Designing a minibinder for a Negativicutes acyl-CoA thioesterase

Target, the acyl-CoA thioesterase from Negativicutes (possibly one domain of it): MEKETIIENLRALYHTNPFVRLLDIFIDDAGPGIAKSHMVVRPELVNMAGYLHGGALETLVDNLCGVAGRTLGKDVVTQNISLSYIKNIKEGDTAHAEVHVLHSGSHTLVMKFDAVSDSGALLCEGTATMFVMRTDENFTNIWDEGSSSIG

Starting binder: SRLSGTAKVQFWFSKFVILGLDEEEAKNDEEFREKLNDEEREKVLELLREAAVYKKEYEEEERQ

The two are predicted to dock like this:
Amino acid sequence: MEKETIIENLRALYHTNPFVRLLDIFIDDAGPGIAKSHMVVRPELVNMAGYLHGGALETLVDNLCGVAGRTLGKDVVTQNISLSYIKNIKEGDTAHAEVHVLHSGSHTLVMKFDAVSDSGALLCEGTATMFVMRTDENFTNIWDEGSSSIG
Amino acid sequence: SRLSGTAKVQFWFSKFVILGLDEEEAKNDEEFREKLNDEEREKVLELLREAAVYKKEYEEEERQ
Repeated sequence: MEKETIIENLRALYHTNPFVRLLDIFIDDAGPGIAKSHMVVRPELVNMAGYLHGGALETLVDNLCGVAGRTLGKDVVTQNISLSYIKNIKEGDTAHAEVHVLHSGSHTLVMKFDAVSDSGALLCEGTATMFVMRTDENFTNIWDEGSSSIG
Repeated sequence: SRLSGTAKVQFWFSKFVILGLDEEEAKNDEEFREKLNDEEREKVLELLREAAVYKKEYEEEERQ
């Protein structure tokens, strides 16, 4: 299946989630064990000082860890997420998150993540451990870009 | 457990959406029919109908 089709299908899947719609989280890219998303800092997402709420930023990265699990055919729940908040951004800026799966086991995925602003300022970084609820045993060929031979 | 049942519905729904399978294709999947009860199957199909509506909305937005 083509990468762009898989990404479009992931977008459709996550758009059914009311919380994803509430935060307006958008999937920018995905591959085997890799996912990228962004979230625009709307007035509803800021704290009283006008900066992005730490919980909203955490939700962006936690949701993306779930997406990264699905790129490997795994339905996961978060066991642990350890996040360091570094710099922050105001209403009108955008948070851009990226997740990489470092270890893909039968029961556990280990991931690293970060998020950056439009200007490249580091907003957060950390790691997550995800528990595997189910594995699609027939998922092995979804990312079959090599079959096209054209690259 | 109840969480296990909810997880099964989410797993099948997510699987079908990621694979680009519609409600009719899901209904005809032999494993789907065999591994879920009537209530679970109907929940998955309901979610697939909802996902199809959102996909149509995405396509309309891209045309704007």

All structures and binding outcomes described here are computed predictions, not laboratory measurements.

1. With the starting binder as the parent sequence, what is the effect of tyrosine in place of Ile18 in helix 1 and threonine in place of Glu57 in helix 4? Result: Computed binding goes down sharply, and the design cannot be placed reliably on the target. In the parent, Ile18 nestles among the target's Leu10, Leu13, Arg70 and Phe139, with a backbone hydrogen bond to Asn9, while Glu57 makes no lasting contact. A large ring with a polar tip may not fit that mostly nonpolar site, though neither mutation is tested alone.

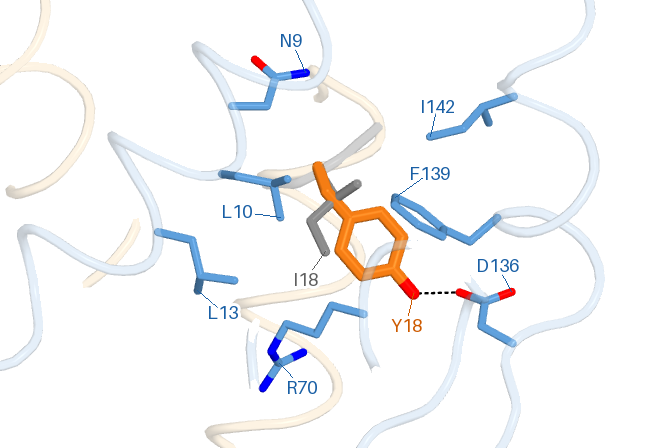
Tyrosine in place of Ile18 near the target's Leu10, Leu13, Arg70 and Phe139, with the old side chain gray, the new one orange and target residues blue. Only one of the repeated predictions is pictured each time, with dashes for its possible hydrogen bonds; the text follows the consensus of the predictions, so the two can differ.

2. How does the binder fare with threonine in place of Ser4, in a loop, and alanine in place of Lys8, in helix 1? Result: The prediction is about level with the parent sequence, which is kept. Both old residues only graze the target's Arg134, and neither replacement holds a contact, suggesting that they contribute little. Elsewhere, the binder's Lys55 gains a hydrogen bond to target Asn9, while its Lys15 loses a salt bridge to target Asp136.

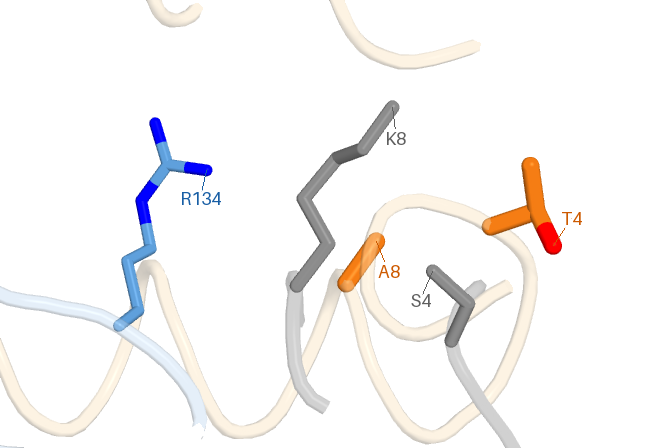
Threonine in place of Ser4 and alanine in place of Lys8, with the target's Arg134.

3. What follows from alanine in place of Val17 in helix 1 and arginine in place of Glu62 in helix 4? Result: This design is a better predicted binder and becomes the parent sequence. Alanine still touches the target's Leu13, as valine did, and Arg62 forms a salt bridge with target Glu8 where glutamate had no regular partner. The binder also shifts, bringing its Leu19 against target Phe139 and its Glu50 to target Thr16 and Arg21. The smaller side chain, the reversed charge or both could be responsible.

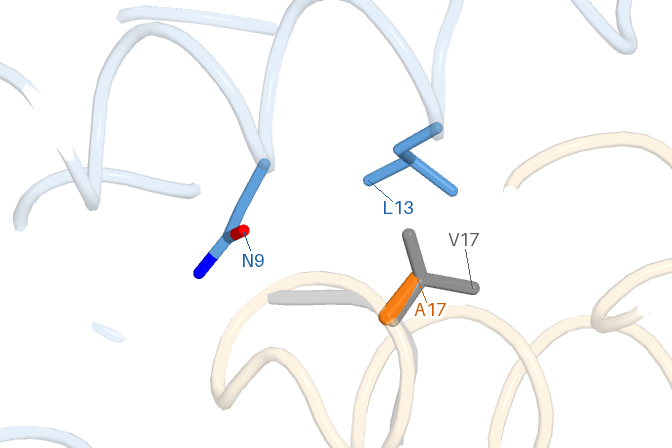
Alanine in place of Val17, with the target's Asn9 and Leu13.

4. What does asparagine in place of Glu50 do in helix 4? Result: It underperforms in silico by a wide margin. Glu50 rests against the target's Thr16 and forms a salt bridge with Arg21, whereas Asn50 keeps neither contact, and the neighbouring binder residue Ala51 leaves target Ala12. Asparagine is shorter and uncharged, so it probably cannot span the gap to this patch.

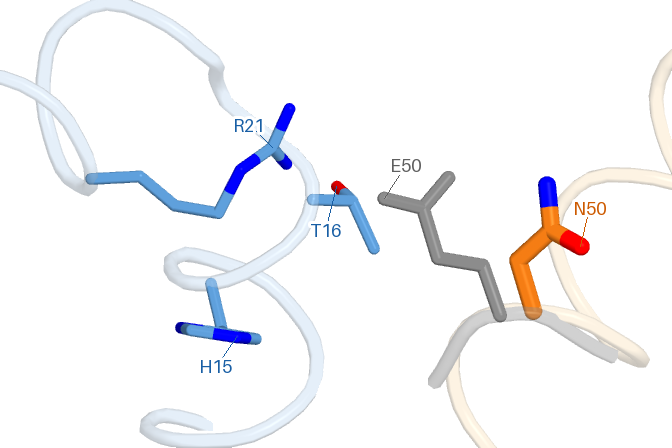
Asparagine in place of Glu50, with the target's His15, Thr16 and Arg21.

5. What about alanine in place of Asp29, in a loop of the binder? Result: The design comes out far behind in the prediction, with no dependable binding position. Asp29 has no persistent contact with the target, so the interface does not explain this. Aspartate often steadies loops and helix ends, and it may be supporting the binder's own fold.

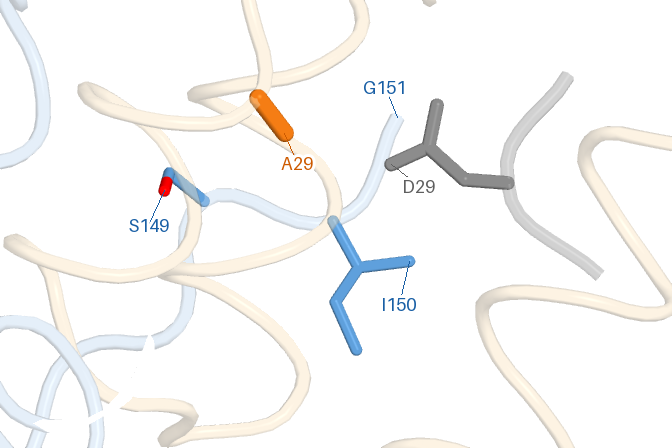
Alanine in place of Asp29, laid onto the parent's pose, with the target's Ser149, Ile150 and Gly151.

6. How does helix 1 respond to serine in place of both Phe13 and Lys15? Result: The design is a much poorer predicted binder, and its placement is uncertain. In the parent sequence, Phe13 covers the target's Leu13 and Thr16, and Lys15 lies along target Asp136. Serine is small, polar and less inclined to form a helix, so lost contact surface and a weakened helix are both plausible causes.

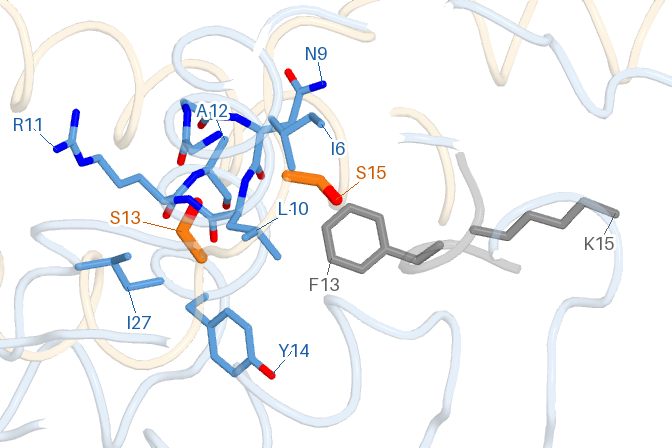
Serine in place of Phe13 and Lys15, laid onto the parent's pose, with target residues including Asn9, Leu10, Ala12 and Tyr14.

7. What happens with histidine in place of Tyr58 in helix 4? Result: Computed binding is essentially unchanged, and the parent sequence stays. Tyr58 touches the target's Phe26, while the smaller histidine finds no consistent partner. That contact between rings seems to be worth little in this pose.

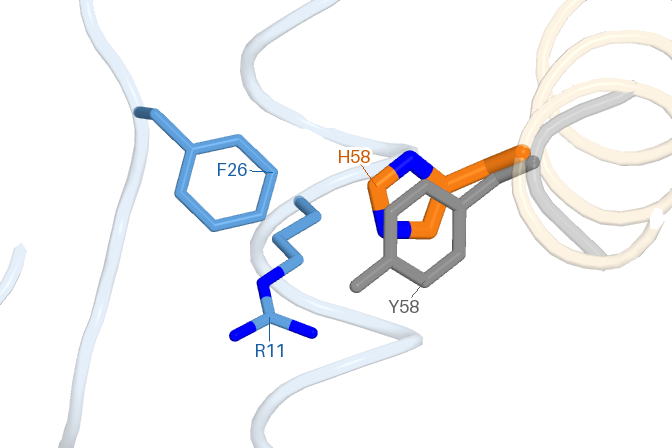
Histidine in place of Tyr58, with the target's Arg11 and Phe26.

8. What is the outcome of alanine in place of Ile18 in helix 1 and lysine in place of Tyr54 in helix 4? Result: The design underperforms badly in silico, and no trustworthy arrangement emerges. Ile18 fills the space by the target's Leu10, Arg70 and Phe139, and Tyr54 lies across target Arg11, Ala12 and His15. Alanine would leave a gap, and lysine would trade a flat ring for a positive charge near an arginine. Either could account for the loss.

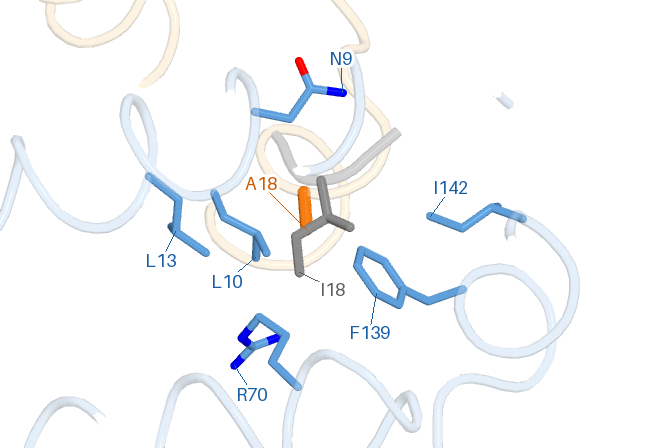
Alanine in place of Ile18, with the target's Leu10, Leu13, Arg70 and Phe139.

9. How does the design do with lysine in place of Ile18 in helix 1 and glutamine in place of Glu50 in helix 4? Result: It falls far behind in the prediction and has no well-defined position on the target. Lysine would put a positive charge where isoleucine meets the target's nonpolar Leu10 and Phe139, close to the positive Arg70. Glutamine keeps the length of Glu50 but cannot make its salt bridge with target Arg21. The two effects cannot be separated here.

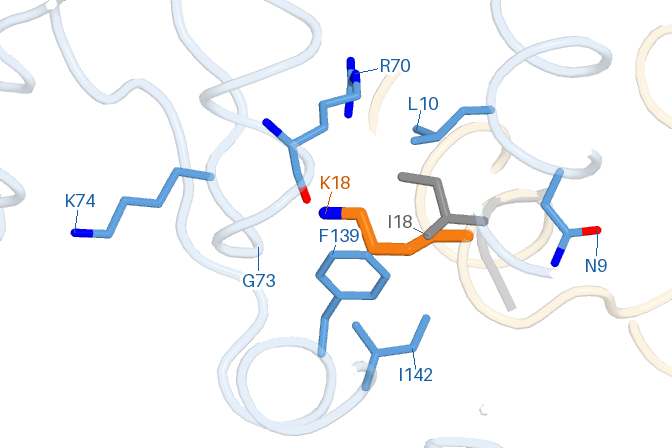
Lysine in place of Ile18, laid onto the parent's pose, with the target's Leu10, Arg70, Lys74 and Phe139.

10. What comes of tryptophan in place of Phe11 in helix 1 and histidine in place of Glu50 in helix 4? Result: Computed binding goes up, and both mutations pass into the new parent sequence. Phe11 touches only the target's Arg134, while the broader tryptophan also reaches Asp75 and Asp136. His50 gives up the salt bridge to target Arg21 but stays against Thr16 and adds a hydrogen bond to His15. Either mutation may drive the gain, but a negative charge at position 50 is evidently not essential in this design.

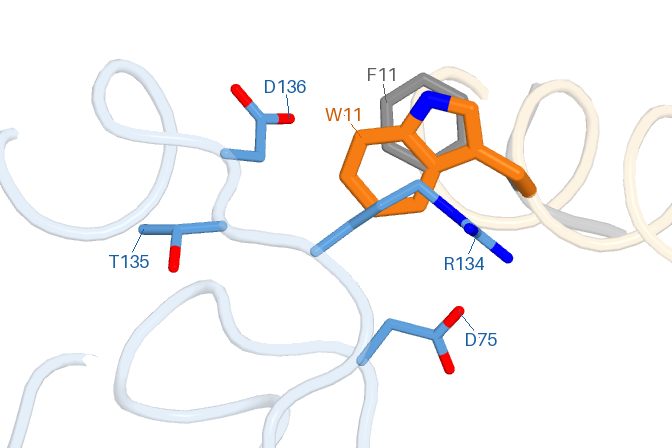
Tryptophan in place of Phe11, with the target's Asp75, Arg134, Thr135 and Asp136.

11. What is the effect of methionine in place of Ser14 in helix 1 and alanine in place of Leu47 in helix 4? Result: This is a far poorer predicted binder, whose position cannot be pinned down. Ser14 makes a hydrogen bond to the target's Arg70, and Leu47 leans on target Thr16. Methionine lacks the hydroxyl and may crowd the site, while alanine removes nonpolar surface that could also support the binder's fold. Either or both may matter.

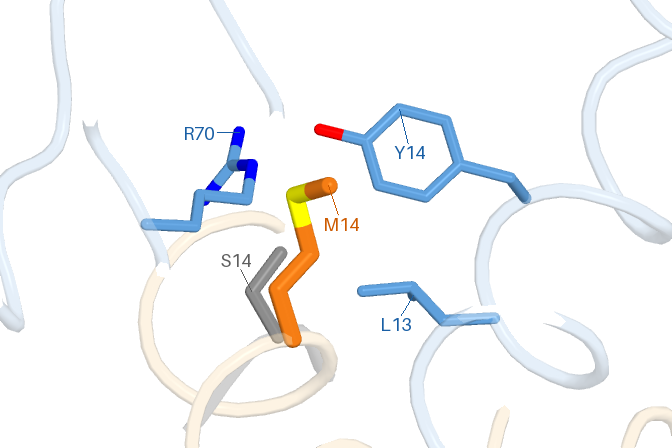
Methionine in place of Ser14, with the target's Leu13, Tyr14 and Arg70.

12. What happens with aspartate in place of both Leu3, in a loop, and Tyr54, in helix 4? Result: Computed binding goes down steeply. Leu3 touches the target's Arg134 and Tyr54 covers target Arg11, Ala12 and His15, but neither aspartate holds a contact. The binder's Phe13 and Leu47 also come away from target Thr16. Even with arginines nearby, a short acidic side chain appears to be a poor substitute for these larger surfaces.

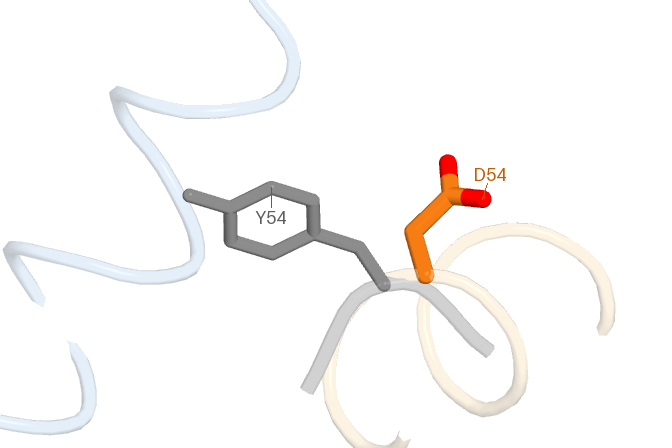
Aspartate in place of Tyr54, with the parent laid onto the new pose and no target residue near enough to be drawn.

13. What does phenylalanine in place of Ala51 do in helix 4? Result: The design outperforms the parent sequence in silico and takes over that role. Alanine reaches only the target's Ala12, whereas the ring extends over Ala12, Leu13 and Thr16, probably burying more of this largely nonpolar patch. The binder's Phe13 and Leu47 cede their contacts with Thr16. Meanwhile, its Trp11 reaches target Arg70 and its Tyr54 gains a hydrogen bond to the backbone of target His15.

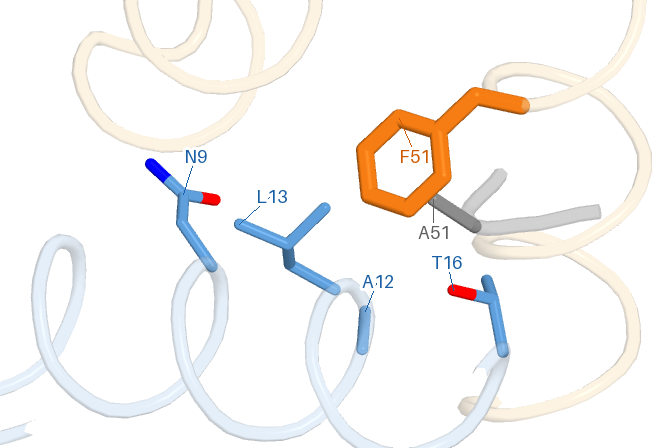
Phenylalanine in place of Ala51, with the target's Asn9, Ala12, Leu13 and Thr16.

14. How does the binder respond to tryptophan in place of Gly20, in the loop after helix 1? Result: It comes out far behind in the prediction. Glycine only brushes the target's Asn9, while tryptophan presses against Asn9 and Ala12. However, the binder's Tyr54 loses its hydrogen bond to target Arg21, and its Glu31 moves near the similarly negative target Asp136. The bulk may push the binder out of alignment, or the loop may need the flexibility of glycine.

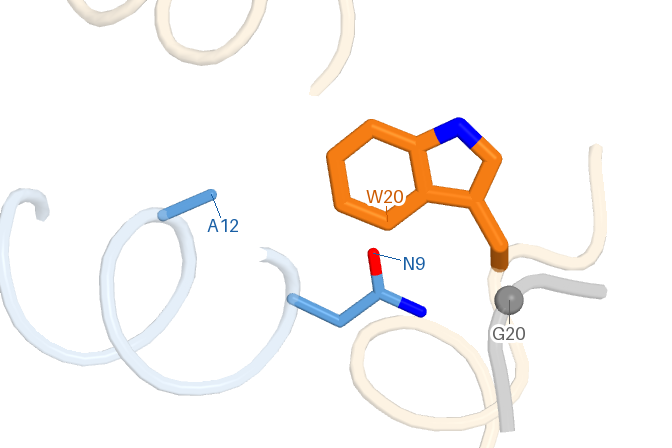
Tryptophan in place of Gly20, with the target's Asn9 and Ala12.

15. What does histidine in place of Tyr58 do in helix 4 of the current parent sequence? Result: Here it makes a poorer predicted binder. Tyr58 now spans the target's Arg11, Ala12 and His15, and histidine retains only His15. The hydrogen bond from binder Lys55 to target Asn9 also disappears. The same mutation made little difference in design 7, probably because the tyrosine had less contact to lose in that pose.

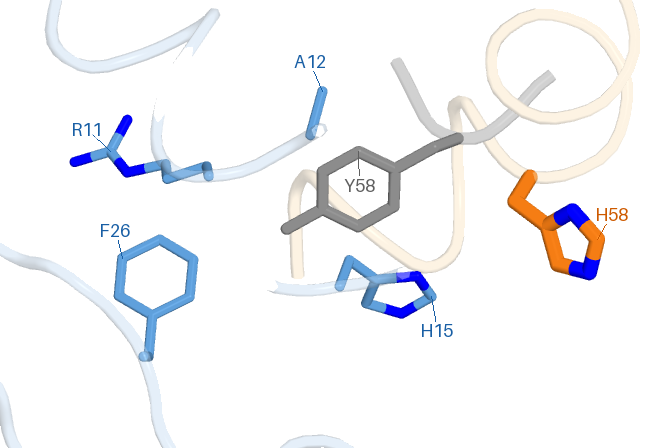
Histidine in place of Tyr58, with the target's Arg11, Ala12, His15 and Phe26.

16. What follows from tyrosine in place of Lys55 in helix 4? Result: The design underperforms in silico. Lys55 lies against the target's Asn9 and Ala12 and makes a hydrogen bond to Asn9. Tyrosine keeps these contacts and adds others with Glu8 and the Asn9 backbone, but the binder's Ser14 loses touch with target Leu13 and Arg70. A local gain on helix 4 may therefore be unseating helix 1.

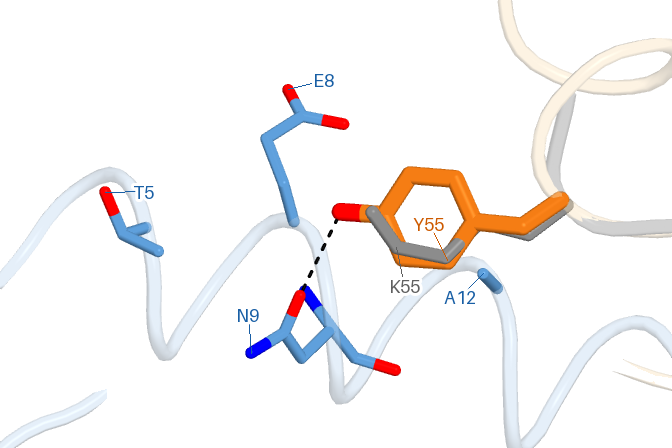
Tyrosine in place of Lys55, with the target's Thr5, Glu8, Asn9 and Ala12.

17. What about arginine in place of Lys15 in helix 1? Result: Computed binding holds roughly steady, and the parent sequence is retained. Both side chains lie along the target's Asp136, and arginine adds a salt bridge to it. Salt bridges exposed to water often contribute little, which may be the case here.

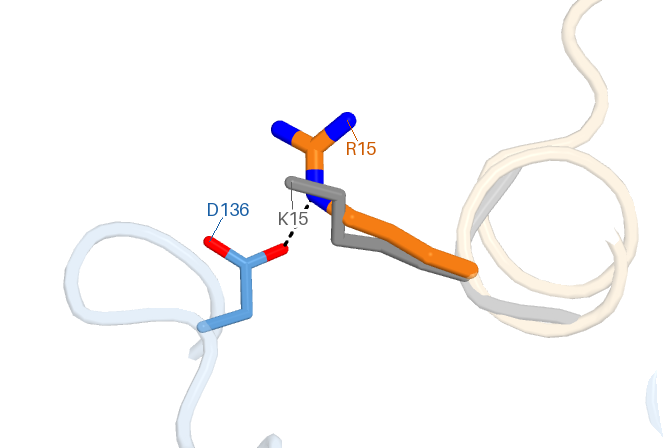
Arginine in place of Lys15, with the target's Asp136.

18. How does helix 4 fare with valine in place of Phe51 and glutamine in place of Lys55? Result: Computed binding goes down a long way. Valine keeps the contact with the target's Ala12 but not those with Leu13 and Thr16, and the binder's Tyr54 loses its hydrogen bonds to target His15. Glutamine preserves the hydrogen bond to target Asn9 and the contact with Ala12. Given design 13, losing the ring is the likelier cause, though glutamine may contribute.

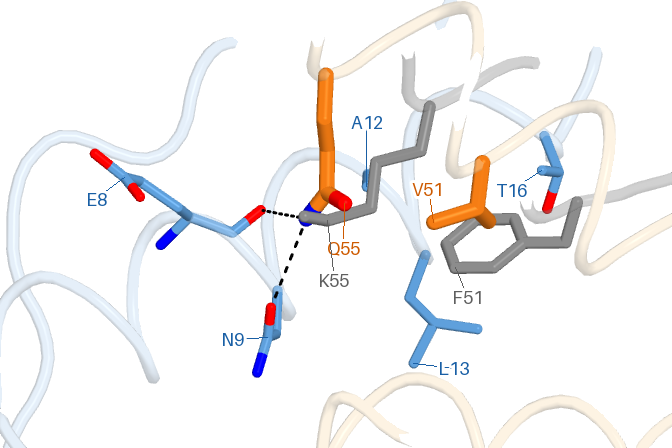
Valine in place of Phe51 and glutamine in place of Lys55, with the target's Asn9, Ala12, Leu13 and Thr16.

19. What is the outcome of aspartate in place of Phe13 and arginine in place of Ile18, both in helix 1? Result: The design is a much poorer predicted binder, with no credible placement. Both original residues touch the target's Leu13, and Ile18 also meets target Leu10, Arg70 and Phe139. Burying charges against this mostly nonpolar surface is likely to be costly, and Arg18 could also be repelled by Arg70.

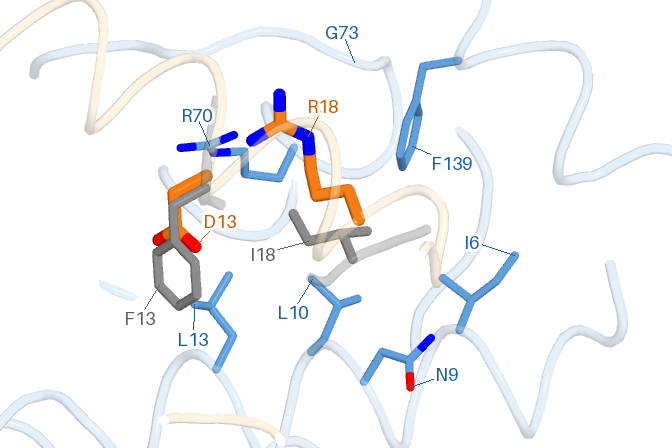
Aspartate in place of Phe13 and arginine in place of Ile18, laid onto the parent's pose, with the target's Leu10, Leu13, Arg70 and Phe139.

The best design overall is design 13, which carries Trp11, Ala17, His50, Phe51 and Arg62. It comes out far ahead of the starting binder in the prediction, and its interface is modelled with confidence.

Final binder: SRLSGTAKVQWWFSKFAILGLDEEEAKNDEEFREKLNDEEREKVLELLRHFAVYKKEYEEERRQ

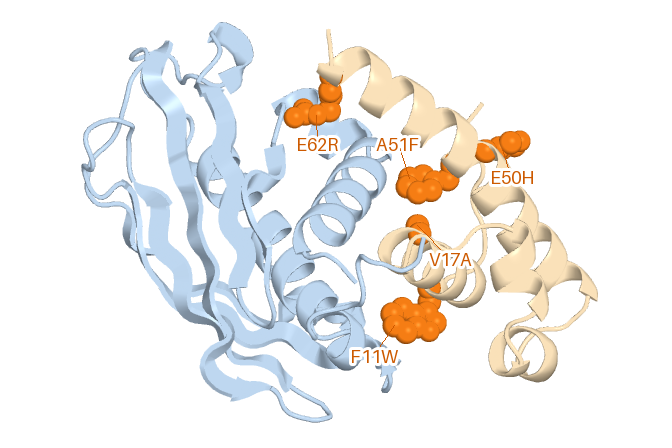
The whole final complex, with the target pale blue, the binder pale orange and side chains that differ from the start as orange spheres.

What does this target want from a binder? The predictions favor a nonpolar centre around the target's Leu13, formed by the binder's helices 1 and 4. On helix 1, Ile18 fits among target Leu10, Leu13, Arg70 and Phe139. Every design replacing it falls far behind, although each carries a second mutation. Around it, the favored binder residues are an aromatic Phe13 on target Leu13, a small Ser14 hydrogen bonding to target Arg70, and a nonpolar Leu19 against target Phe139 and Ile142. The broad ring of Trp11 covers target Arg70, Asp75 and Arg134 to Asp136, and lysine or arginine serves at binder position 15.

On helix 4, the predictions favor large rings: Phe51 over target Ala12, Leu13 and Thr16, which is the one gain traced to a single mutation; Tyr54 hydrogen bonding to target His15 and Arg21; and Tyr58 across target Arg11, Ala12 and His15. The slender Lys55 suits target Asn9, and position 50 accommodates glutamate or histidine. Charge pairing looks secondary, since the final design has Glu59 near target Glu8 and Arg62 near target Arg11, both like-charged pairs.

The predictions argue against charged or much smaller side chains at binder positions 13, 18 and 54, asparagine at 50, bulky rings at 20 and 55, and alanine at 29. Added contacts appear to help only when both helices stay seated on the target.